Tuning a minibinder against a Sphingomonadales glutathione transferase

The target is a glutathione transferase from Sphingomonadales. Its binding site combines a hydrophobic helical surface with a loop rich in glycine and proline, where the backbone is accessible.

Target sequence: MAEQALQVFGALFSPFVRKVHVVAAEKGIVVQALPGNGPAASPDFLAASPFRKIPAMKHGDYSLADSTAIAMYLDALQPDPALYPVDPQTRGRAVFFEEFADTVLAAAGGKIVFNRVVKPRFMKLPCDEDVAKAGEAEIAPLLEWFEGQVPQSGWLAGEAFSIGDIAVASVFTTLGYAGFGPAAATAPKSSEWLARVCARPAWTAVAAKEAAAWGNPR

Starting binder, 66 residues: MTKEEVRKKLEEASERFEESYNKLVEKYPGKNSEVFKRIYEELKDDLFFEYQQLSLLLAELEEAEQ

The binder has two helices joined by a loop. Helix 1 meets target M123, K124 and L125, while helix 2 lies between the target loop around P35 and the target aromatics F114, F122 and W214. All structures and outcomes here are model predictions, and experiments might show something different. Each mutant is built from and compared with the parent, the best design so far.

1. G30→D leaves predicted binding essentially unchanged. This position lies in the binder's loop, where neither glycine nor aspartate makes a lasting contact with the target. The parent is kept.

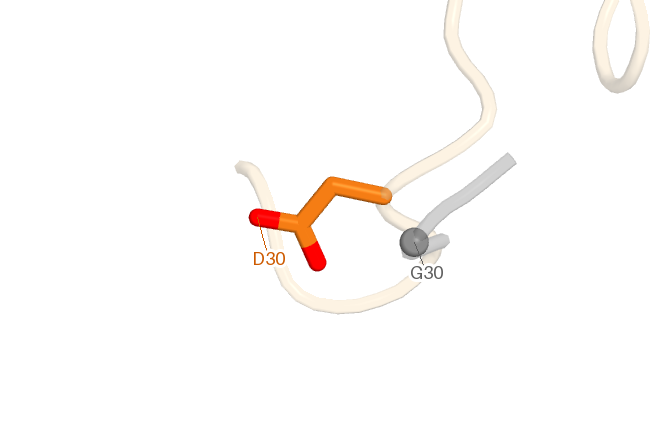
G30→D, with the old residue in gray and the new in orange; target residues, blue in close-ups, are too distant to appear here. In every panel, a dashed line is a polar contact in that particular model; some don't hold up in repeat predictions, and the text doesn't count them.

2. L47→M with A59→I ranks far lower. In the parent's helix 2, L47 rests against target F122 and A59 grazes target A212. The mutant cannot be placed reliably on the target. A more flexible chain at 47 or a bulkier one at 59 could spoil the fit, but their effects cannot be separated.

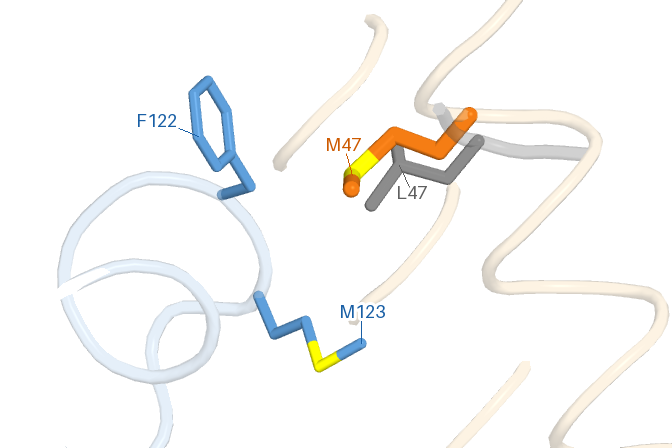
L47→M beside target F122 and M123.

3. Y21→F is strongly disfavored by the calculation. The helix 1 tyrosine lies against target L125, and without its hydroxyl no dependable binding mode emerges. That contact does not explain the loss, since phenylalanine keeps the ring.

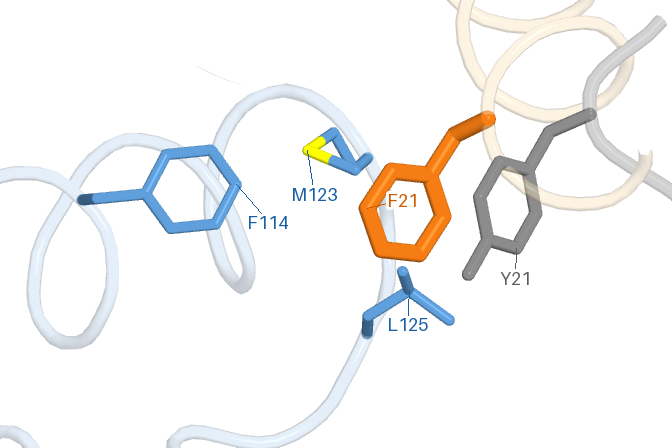
Y21→F with target F114, M123 and L125.

4. L43→R with Q52→F underperforms badly in silico. On helix 2, L43 only brushes target P39, whereas Q52 fits against target A11, A213 and W214 and hydrogen-bonds to W214 and the target L12 backbone. Phenylalanine cannot make these bonds, a plausible cost, though the mutant's placement is uncertain and arginine may contribute.

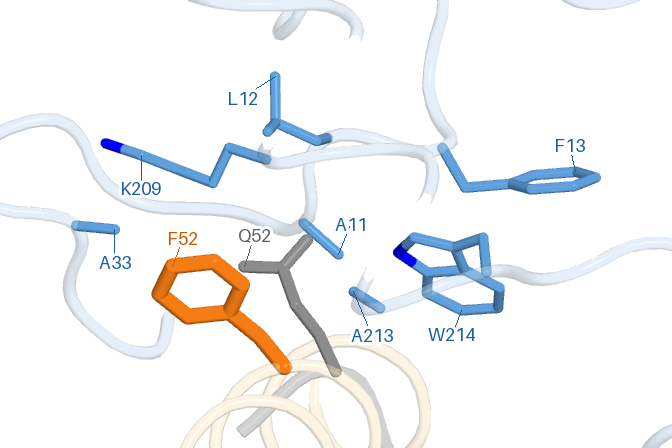
Q52→F laid onto the parent's pose, near target A11, L12, A213 and W214.

5. With D46→E and Q52→L, predicted binding is greatly reduced. D46, on helix 2, touches target P39 in the parent, but the mutant has no trustworthy pose to compare. Glutamate preserves the charge while leucine removes a hydrogen-bonding amide, making leucine the likelier cause.

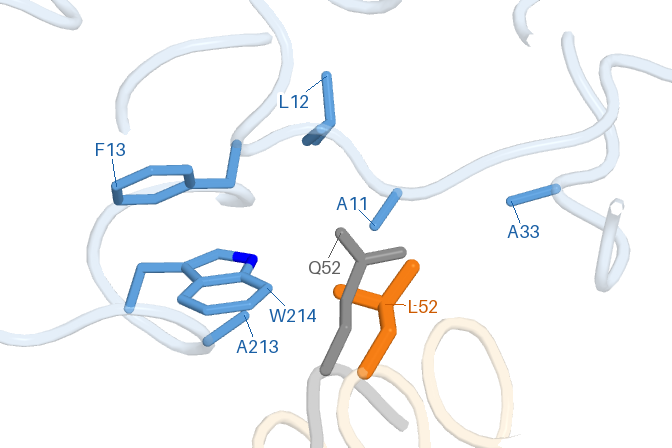
Q52→L superimposed on the parent's pose, beside target A11, L12 and W214.

6. F49→V with Y51→D ranks far below the parent. Both rings belong to helix 2: F49 covers target G10, A11 and A33 through P35, and Y51 meets target F122 and W214. Shrinking one and swapping the other for an acid probably sacrifices hydrophobic packing, and no clear docking arrangement remains.

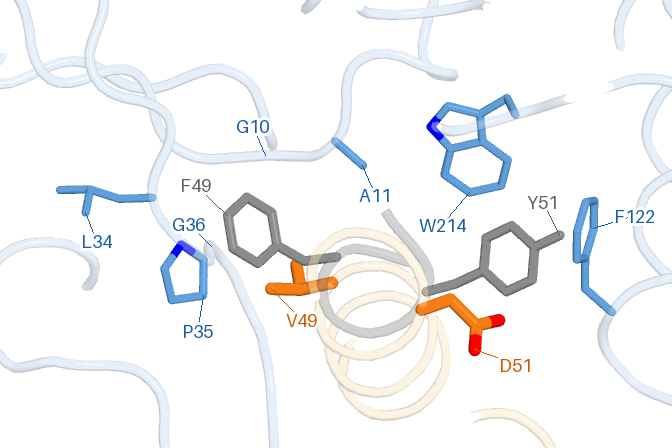
F49→V and Y51→D laid onto the parent's pose, with target A11, P35, F122 and W214.

7. Q52→L alone is heavily disfavored by the calculation. The binder again lacks a reliable placement, so this replacement suffices to account for mutant 5. Leucine is close to glutamine in size, which suggests that the missing hydrogen bonds to target L12 and W214 matter more than bulk.

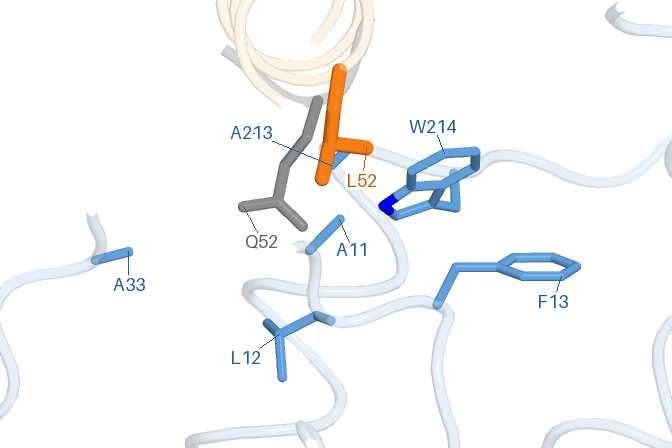
Q52→L on the parent's pose, among target L12, F13, A213 and W214.

8. E18→L with D46→E outperforms the parent in silico. On helix 1, residue 18 moves from target K124 to L125, a natural hydrophobic partner for leucine. Residue 46 keeps its charge and its contact with target P39 while gaining reach. Either could supply the benefit, and both pass into the new parent.

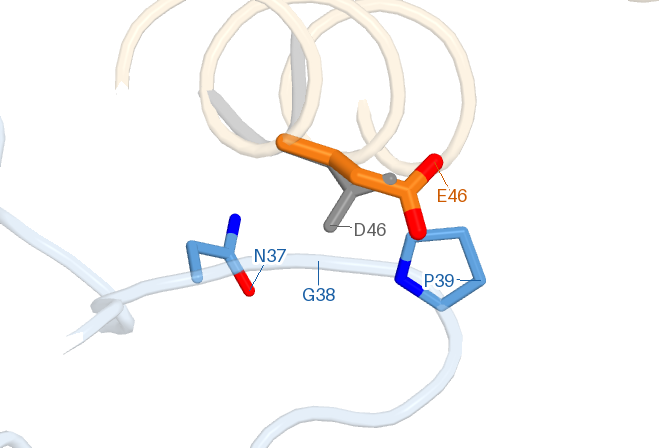
D46→E beside target N37, G38 and P39.

9. E41→G ranks about level with the parent. This helix 2 position only skims target N37 with either residue, so the side chain appears dispensable. Binder L18 gains contact with target K124, and binder E42 with target N37, but the replacement is not retained.

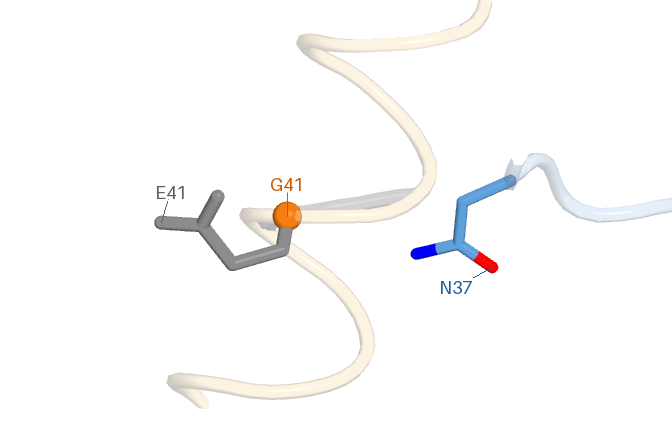
E41→G next to target N37.

10. S14→M with L43→E reduces predicted binding. The parent's S14, on helix 1, touches target K124 and hydrogen-bonds to the target F122 backbone; methionine merely leans on F122. E43 loses leucine's light touch on target P39, and binder E42 loses its salt bridge to target R52. The lost polar interactions may outweigh new packing by binder F17 and Y21.

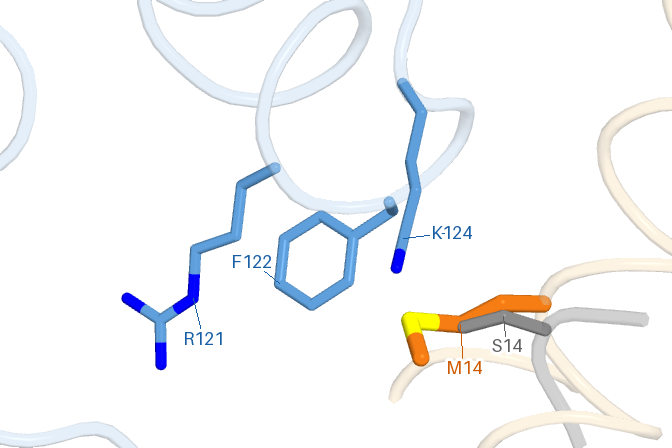
S14→M with target R121, F122 and K124.

11. E46→L ranks far lower. Leucine still touches target P39, and binder K44 and F48 even gain contacts, so packing does not explain the drop. Since both aspartate and glutamate are accommodated here, a polar or acidic group may suit this spot beside the target loop.

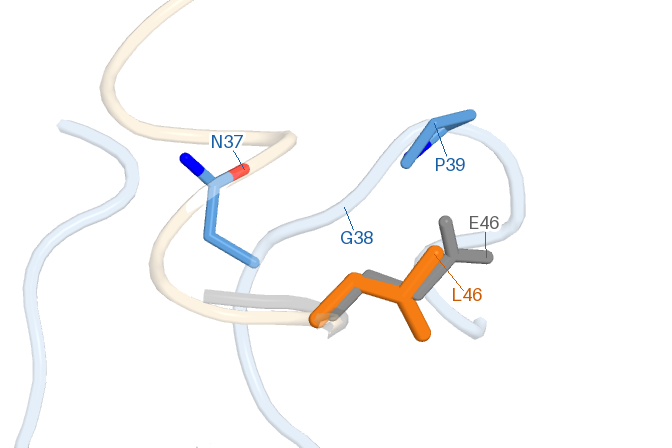
E46→L against target N37, G38 and P39.

12. K44→D with L47→F underperforms in silico. Phenylalanine keeps leucine's contact with target F122, but the short aspartate on helix 2 no longer reaches target M123 as lysine does. Binder Y40 also leaves target F114, and the salt bridge from binder E42 to target R52 breaks. Lost reach or added bulk could be responsible.

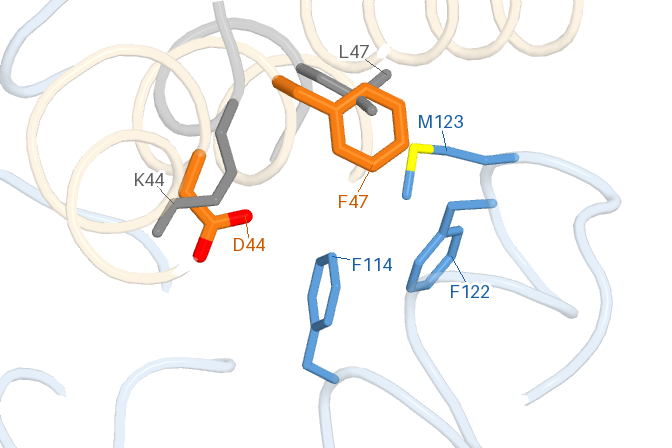
L47→F and K44→D near target F114, F122 and M123.

13. L10→K with G30→D improves predicted binding. Neither position, in helix 1 and the loop respectively, steadily touches the target before or after. The effect seems indirect: binder L18 gains target K124, binder K44 gains target F114, and binder D45 hydrogen-bonds to target N37. The neutral result of mutant 1 points toward lysine, though it comes from a different parent. Both replacements are carried forward.

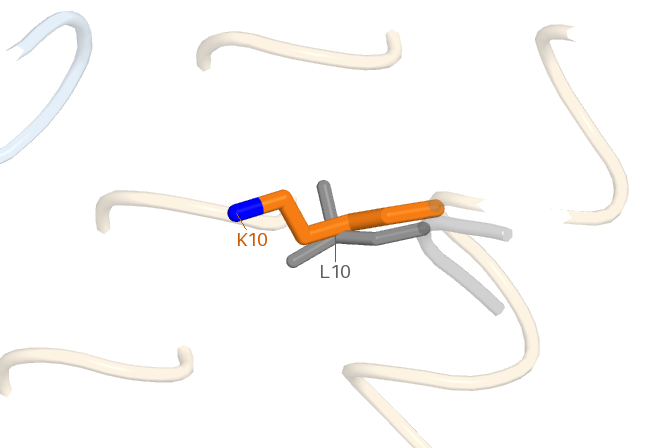
L10→K, with no target residue near enough to draw.

14. The calculation disfavors K44→M with F49→Y. Methionine preserves lysine's contacts with target F114 and M123. Tyrosine hydrogen-bonds to the target A33 backbone and still meets target L34 and P35, but gives up target G10 and A11. The new bond may not repay that lost packing, although removing the charge at binder position 44 could also matter.

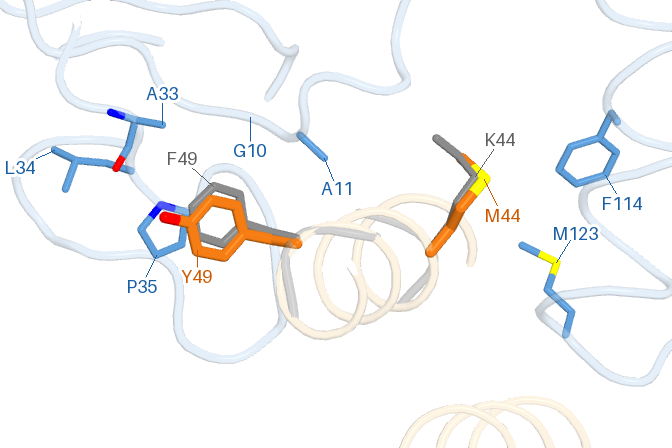
F49→Y and K44→M with target A11, A33, P35, F114 and M123.

15. Q52→D ranks higher and becomes the parent. The binder shifts on the target: aspartate keeps target A11, adds target P35 and hydrogen-bonds to the target G36 backbone, replacing glutamine's bonds to target L12 and W214. Binder K10 now bonds to the target A213 backbone, while binder F17 gains target L125 and binder L18 loses it. Unlike leucine or phenylalanine, both glutamine and aspartate offer a polar partner for backbone, which may be what this position needs.

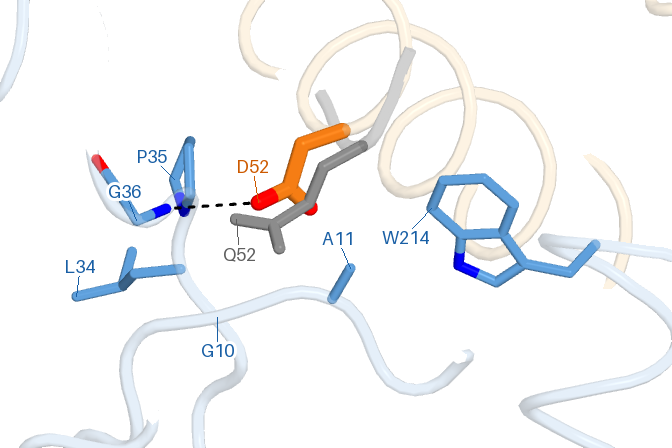
Q52→D, with the old binder laid onto the new pose, near target A11, P35, G36 and W214.

16. F49→V underperforms the new parent in silico. In the shifted pose, F49 spreads across target P35 through G38, plus A40 and A41. Valine reaches only target N37 and G38, suggesting that a small branched group cannot cover this loop as a flat ring does.

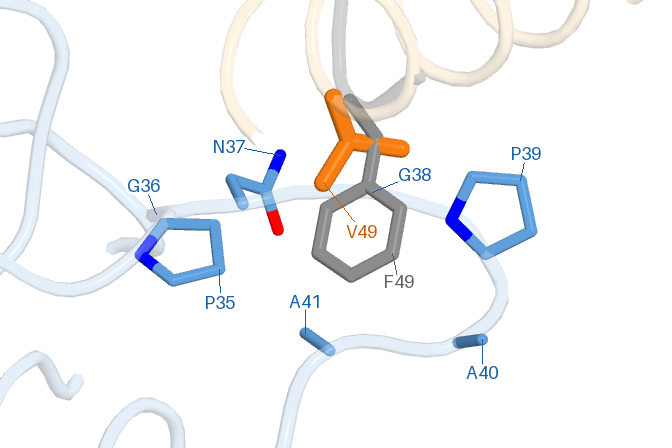
F49→V along the target loop from P35 to A41.

17. Predicted binding is reduced by F49→K. Lysine touches target N37 and G38 and adds a hydrogen bond to the target A40 backbone, but loses the ring's contacts with target P35, G36 and A41. Length and a polar tip apparently do not replace a broad surface.

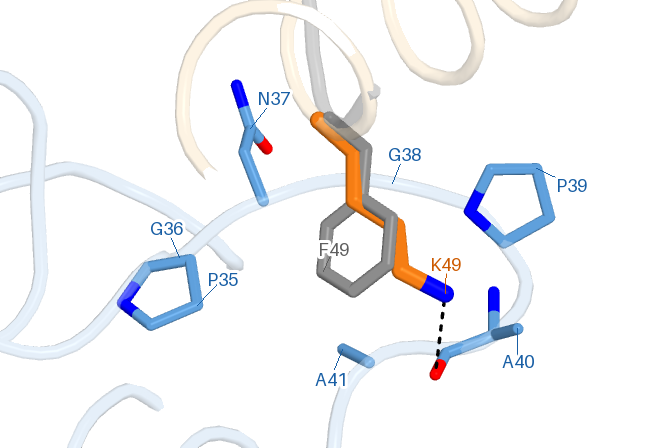
F49→K beside the target loop, including N37, G38 and A40.

18. F49→A with L56→F ranks lower. Alanine retains only target G38, and binder E46 loses target P39. Further along helix 2, F56 meets target A33, L34 and P35 just as leucine does. Losing the ring at 49 is the likelier cause, given mutants 16 and 17, but L56→F is not tested alone.

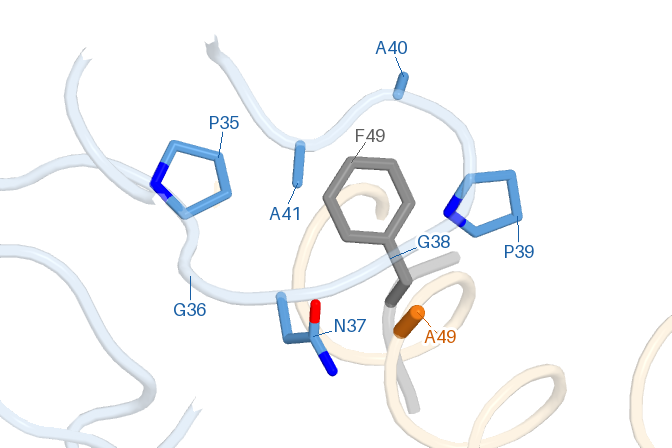
F49→A facing target P35 through A41.

The best design overall is mutant 15, which carries L10→K, E18→L, G30→D, D46→E and Q52→D and ranks far higher than the start in predicted binding.

Final sequence: MTKEEVRKKKEEASERFLESYNKLVEKYPDKNSEVFKRIYEELKDELFFEYDQLSLLLAELEEAEQ

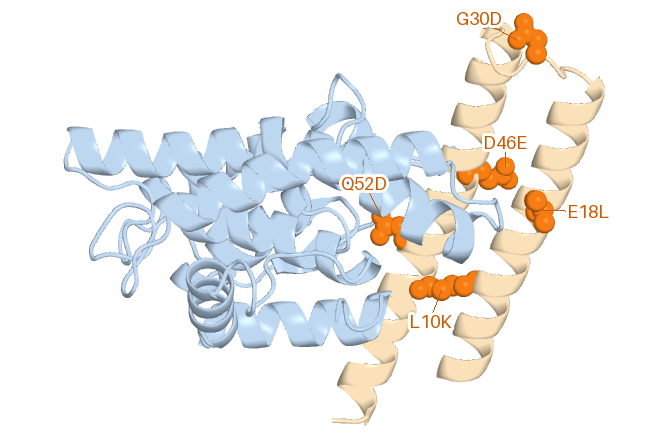
The final complex, with the target pale blue, the binder pale orange and side chains that differ from the start as orange spheres.

Against this target, the predictions favor a helix that meets the glycine-rich loop with phenylalanine at binder position 49, an acid at 46 and a hydrogen-bonding residue at 52, where aspartate is the best tried. Binder L56 extends that surface over target A33 through P35. Across the site, binder F17, Y21, L47, F48 and Y51, with the long chain of K44, cover the hydrophobic patch formed by target F114, V118, F122, M123, L125 and W214. Binder K10, S14 and S55 add hydrogen bonds to target backbone.

The predictions argue against leucine at binder positions 46 and 52, removing the ring at 49 and dropping the hydroxyl of Y21. Acids at 43, 44 and 51 and methionine at 14 also warrant caution, though that evidence comes only from paired replacements.